Engineer: The target is a DUF4440 domain-containing protein from Candidatus Pelagibacterales: MSILEKLNKAIMEKDGAAAGELVHDDYKMFSHLKGEYVHMGKAGMVEAVSKGMMSPAKYRILFENDEIGFDHAYVTYQDGNTEALMCCWKFKDGKIIEVETGATKIPK

The starting nanobody is: QVQLVETGGGLVQPGGSLRLSCTASGFDVDLAYMTWYRQAPGKQRELVAVIMVVPPKTNYTDSVRGRFTISRDNTKNMVYLQMNSLKPEDTAVYYCNVLGDSSWGQGTQVTVSS

How does it sit?

Analyst: Every structure and binding effect here is computed, and none is measured. With each chain numbered sequentially, the binder's CDR1 lies along target K34 to M40, and CDR2 reaches target M53, Y77 to D79, and E83. Binder Y37, L47 and L99 meet the target helix bearing E47 and K51.

Engineer: The first trial is V54L/P55V. Binder V54 rests against target M29, S31 and T101, and P55 against Y77 and E83.

Analyst: The pair is expected to hurt badly. L54 shifts toward target L33 and K34, V55 finds no lasting partner, and two hydrogen bonds to target Q78 disappear. The loop probably settles differently, though either substitution could be responsible.

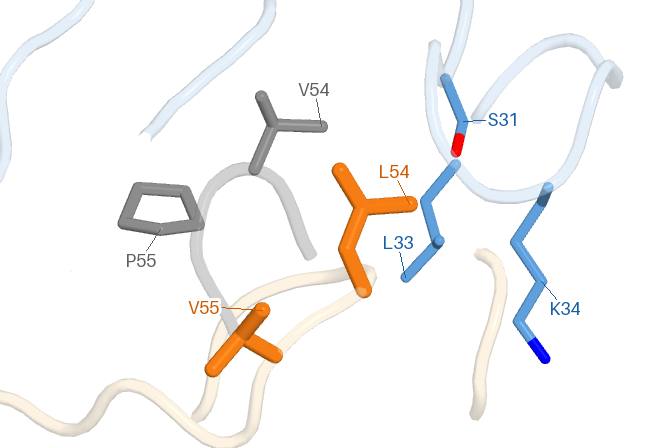
V54L/P55V with target S31, L33 and K34 in blue, old side chains gray and new ones orange, the old binder overlaid on the new pose. Each close-up shows one of several predicted models, with close polar atoms joined by dashes; only those that persist from model to model count as bonds in the text.

Engineer: What about K57T? The lysine lies against target Y77 and forms a salt bridge with D79.

Analyst: On this baseline it is expected to hurt. Threonine hydrogen-bonds to target D79 and N81, but the salt bridge goes, and binder Y60 and R65 release target Q78, which may explain the cost.

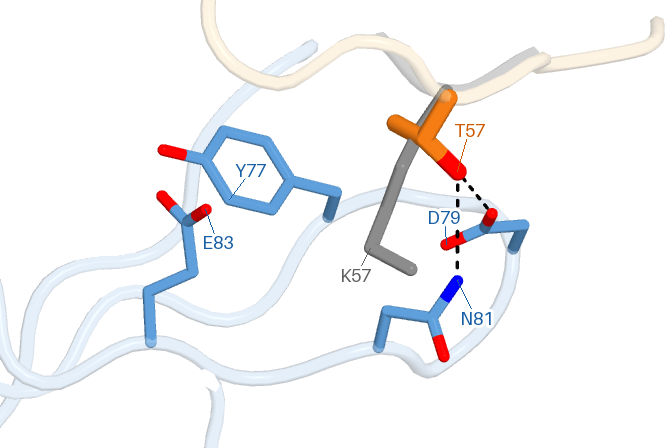
K57T with target Y77, D79, N81 and E83.

Engineer: And L31M/Y33F? Binder L31 touches target K34 and E36 and bonds backbone to backbone with H39. Y33 covers target V38 and M40.

Analyst: Expect these to hurt greatly. Both keep their partners, while binder V54 leaves target M29 and T101. Such modest changes don't explain so large a setback.

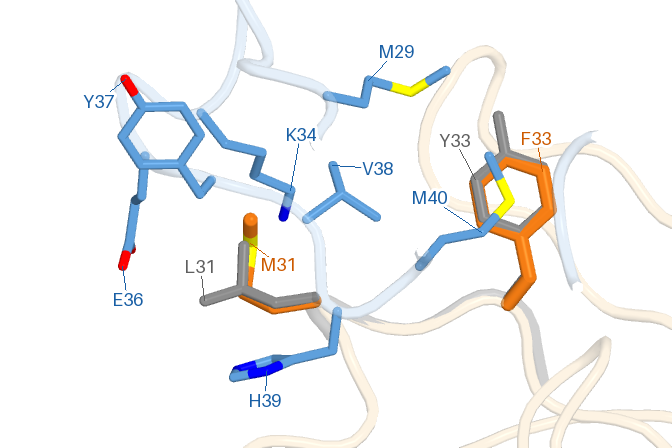
L31M/Y33F with target K34, E36, V38, H39 and M40.

Engineer: Take F27L/N59H. Binder F27 leans on target H39, and N59 hydrogen-bonds to target Q78.

Analyst: Together they are expected to help, and they become the baseline. L27 makes no consistent contact, while H59 lies against target M53 and Q78. Its ring may bridge the two better than an amide, but the pair shares the credit.

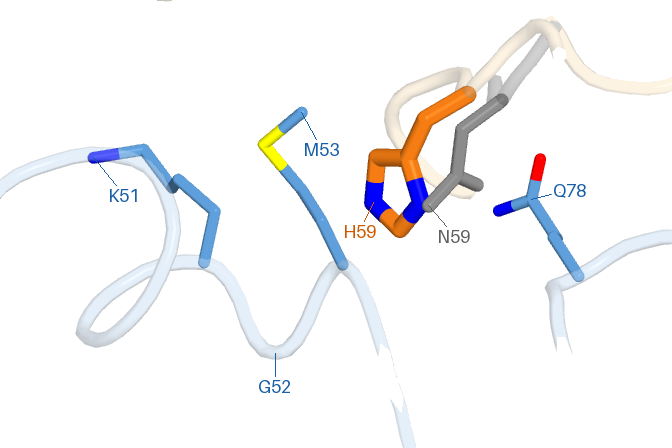
N59H with target M53 and Q78.

Engineer: What does A32P do? The alanine only grazes target H39.

Analyst: It is expected to hurt severely, and no reliable pose emerges. Proline restricts the backbone and removes its amide hydrogen, possibly disturbing the neighboring bond between binder L31 and target H39.

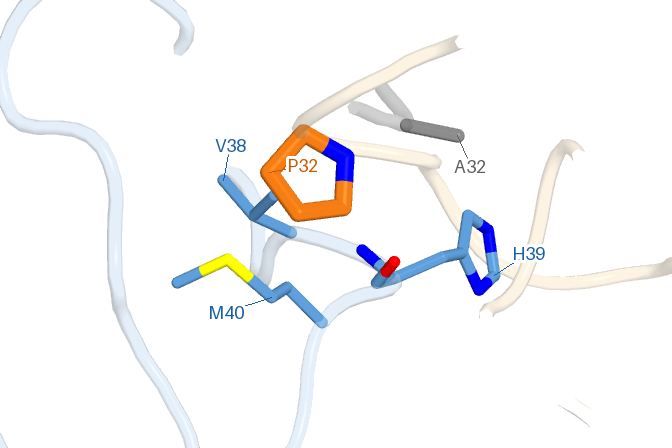
A32P overlaid on the earlier pose, with target V38, H39 and M40.

Engineer: How about Y33V/K57L? Binder Y33 covers target V38 and M40, and K57 pairs with target D79.

Analyst: This combination is expected to hurt. V33 keeps only target M40, and L57 touches target Y77 and N81 but leaves D79. Reduced coverage and the loss of a polar partner could both contribute.

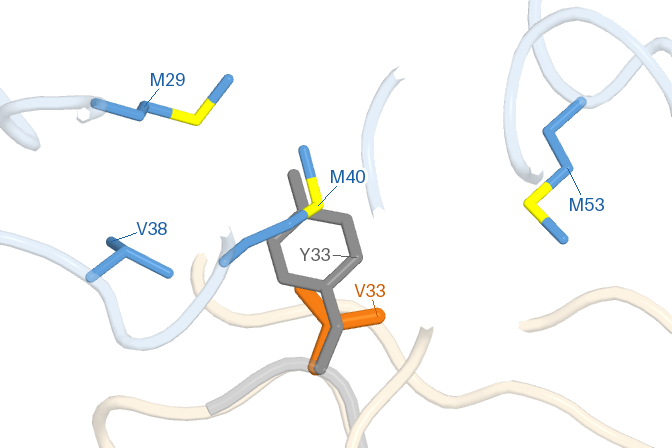
Y33V with target V38 and M40.

Engineer: Consider L31Y/V53A. Binder L31 sits against target K34 and E36, and V53 against target V38.

Analyst: They are expected to hurt a great deal. The pose is too uncertain to assign contacts, so crowding by tyrosine or a gap left by alanine is only a guess.

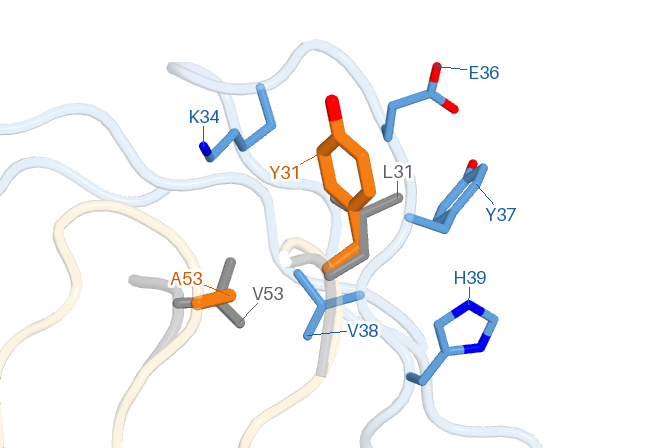
L31Y/V53A overlaid on the earlier pose, with target K34, E36 and V38.

Engineer: And D28T, where the aspartate just brushes target H39?

Analyst: Little change is expected, and the baseline stays. Threonine is equally peripheral, and losing binder R65's hydrogen bond to target Q78 carries no evident cost.

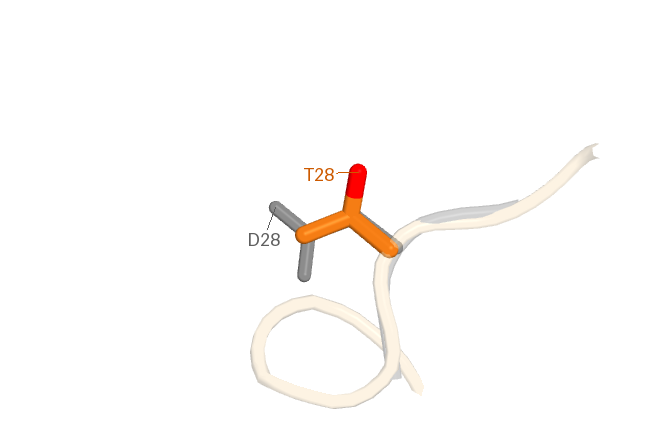
D28T, with no target residue close enough to draw.

Engineer: What about K57T with F27L/N59H in place? The lysine still meets target Y77 and D79.

Analyst: Here it is expected to help, and it joins the baseline. Threonine stays against target Y77 and hydrogen-bonds to D79, this time without costing the contacts with Q78. A substitution's value seems to depend on its surroundings, perhaps on nearby binder H59.

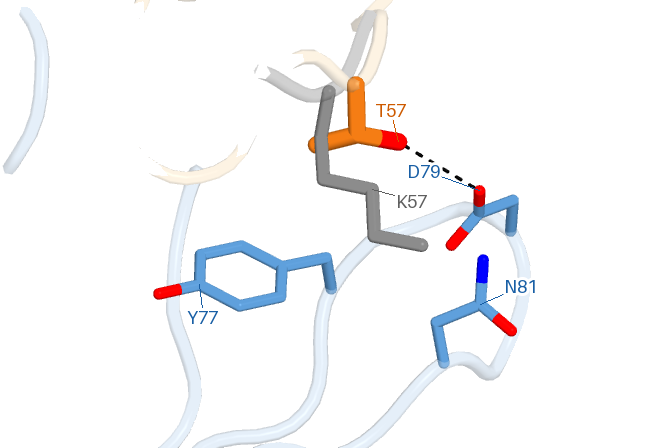
K57T with target Y77, D79 and N81.

Engineer: Now D30Q/L31Q. Binder D30 forms a salt bridge with target K34, which L31 also touches, along with E36.

Analyst: The expectation is that they hurt sharply. Q31 keeps its contacts and adds a hydrogen bond to target E36, but Q30 hardly reaches K34. That bond apparently cannot replace a charge pair and a hydrophobic side chain together.

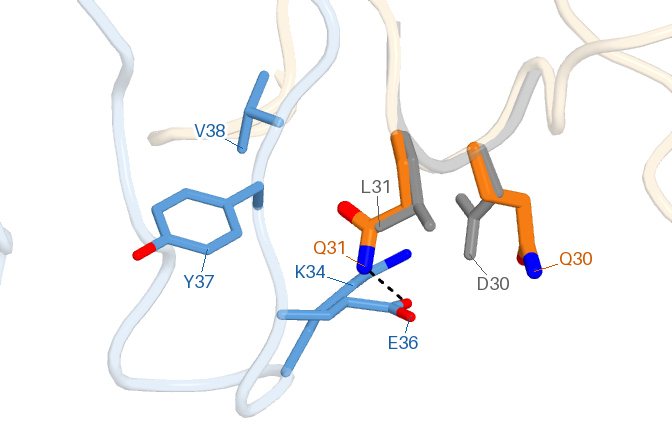
D30Q/L31Q with target K34 and E36.

Engineer: What does Y33H do alone, where tyrosine covers target V38 and M40?

Analyst: It is expected to hurt. Histidine scarcely reaches either, and binder Y37 stops resting on target E47. The smaller, more polar ring probably covers this hydrophobic patch poorly.

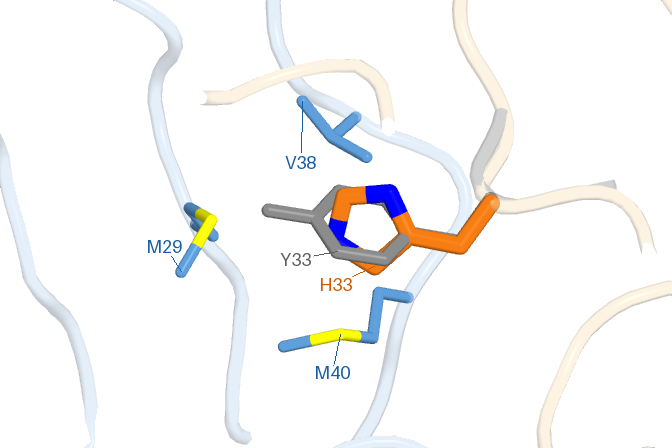
Y33H with target M29, V38 and M40.

Engineer: And D30A/Y33T? These replace the partner of target K34 and the ring over target V38 and M40.

Analyst: They are expected to hurt heavily. A30 loses the salt bridge, T33 merely skims target H39, and packing against target E47, K51 and Y77 is lost elsewhere. Shrinking both side chains may loosen the wider interface.

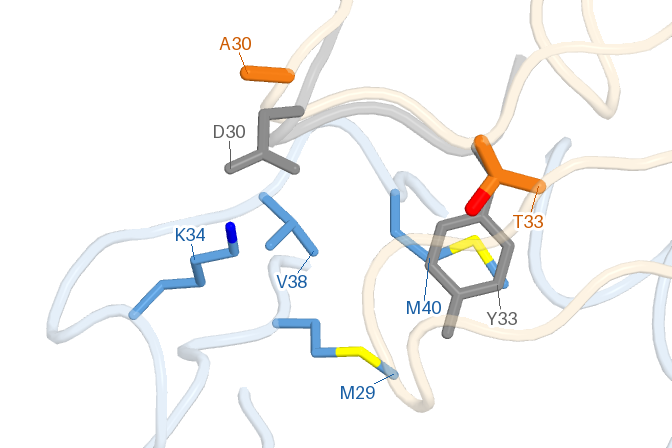
D30A/Y33T with target K34, V38 and M40.

Engineer: Take Y33D/H59N. Binder Y33 lies over target V38 and M40, and H59 spans target M53 and Q78.

Analyst: This trial is expected to hurt a lot. D33 hardly meets target M40, while N59 hydrogen-bonds to target Q78 but gives up M53. A short, charged side chain likely suits the hydrophobic patch badly, though the reversion may also contribute.

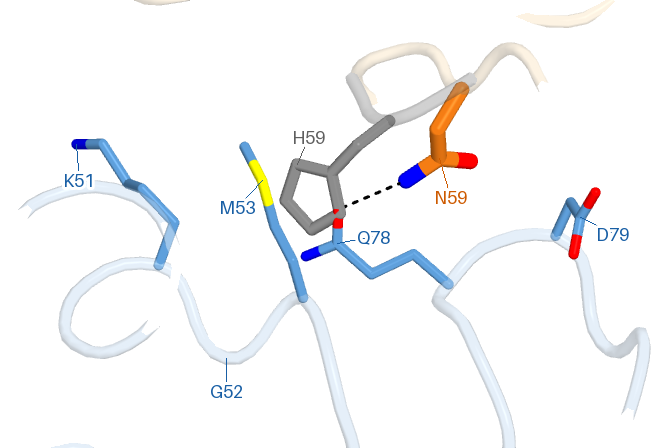
H59N with target M53 and Q78.

Engineer: What about H59E, at that same spot between target M53 and Q78?

Analyst: Glutamate is expected to hurt. It bonds to target Q78's backbone but leaves M53, and binder Y60 loses its own bond to Q78. This suggests the ring's packing is worth more than the new hydrogen bond.

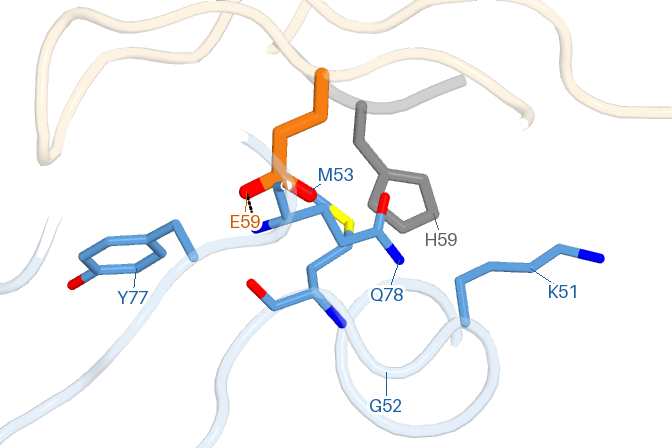
H59E with target M53, Y77 and Q78.

Engineer: How about P55W/T57S? Binder P55 starts out against target Y77 and E83, and T57 touches Y77 and bonds to D79.

Analyst: These are expected to help, and both enter the baseline. W55 hydrogen-bonds to target E83 and extends over A103, T104 and K105. S57 bonds to target D79 and N81, and binder T58 adds a backbone bond to D79. Broader coverage and more hydrogen bonding plausibly outweigh binder R72 approaching the like-charged target K34, though neither substitution is isolated.

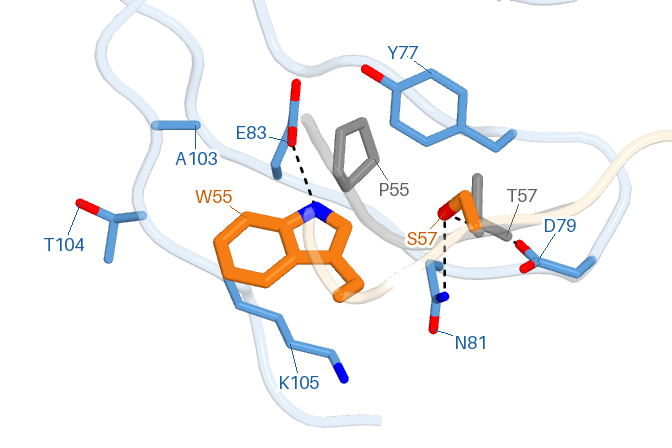
P55W/T57S with target D79, N81, E83 and A103 to K105, the old binder overlaid on the new pose.

Engineer: Consider V50N/W55K. Binder V50 touches target M53, and W55 covers target E83 and A103 to K105.

Analyst: The pair is expected to hurt. K55 gains a salt bridge with target E83 and a hydrogen bond to Y77, but abandons A103 to K105. N50 puts a polar group against target M53. Either could cost hydrophobic contact.

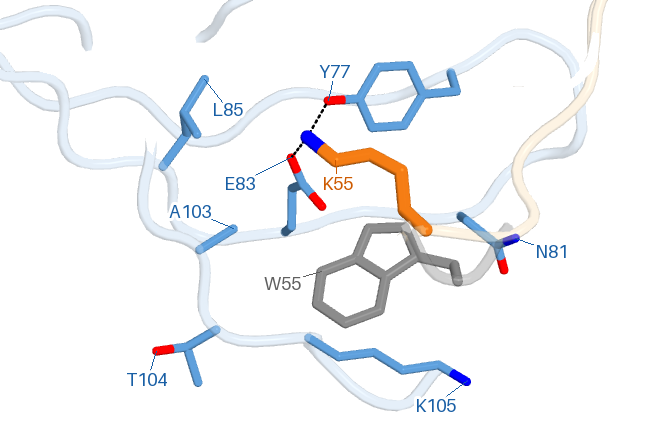
W55K with target Y77, E83 and A103 to K105.

Engineer: And V53Y/S57Y? Binder V53 touches target K34 and V38, and S57 bonds to target D79 and N81.

Analyst: Expect them to hurt. Y53 gains a hydrogen bond to target S31, but Y57 loses serine's bonds, binder W55 loses its bond to target E83, and binder Y33 leaves target V38. The bulky rings may displace their neighbors.

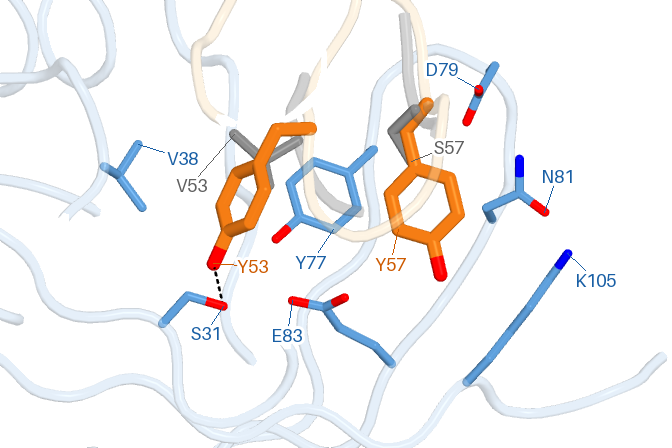
V53Y/S57Y with target S31, V38, Y77, D79 and N81.

Engineer: Which design is best overall?

Analyst: The one carrying F27L/P55W/K57S/N59H. Its modelled interface is confident, and together these substitutions are expected to help greatly compared with the start.

Its sequence is: QVQLVETGGGLVQPGGSLRLSCTASGLDVDLAYMTWYRQAPGKQRELVAVIMVVWPSTHYTDSVRGRFTISRDNTKNMVYLQMNSLKPEDTAVYYCNVLGDSSWGQGTQVTVSS

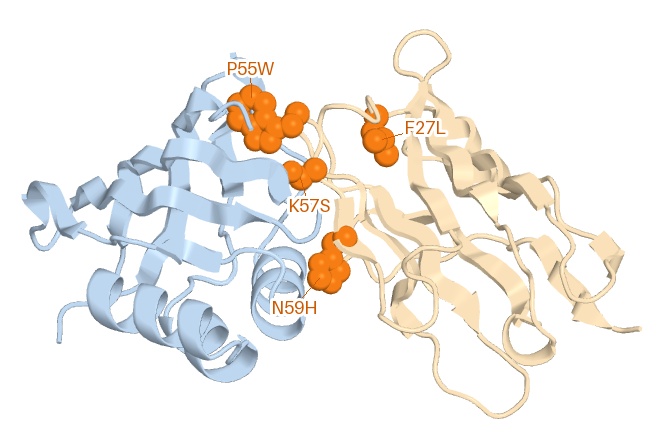
The final complex, target pale blue and binder pale orange, with side chains that differ from the start as orange spheres.

Engineer: What does this target want from a binder?

Analyst: In CDR1, the predictions favor keeping acidic D30 opposite target K34, L31 with its backbone bond to target H39, and Y33 over target V38 and M40. Binder Y37, L47 and L99 continue to hold the target helix.

In CDR2, they favor a combination: valines at 50, 53 and 54, tryptophan at 55 reaching target E83 and A103 to K105, a small hydroxyl side chain at 57 facing target D79, and histidine at 59 spanning target M53 and Q78.

They disfavor proline at 32, smaller or charged residues at 33, and glutamate at 59. Trading hydrophobic coverage for an extra polar bond tends to fare poorly, although much of that evidence comes from paired substitutions.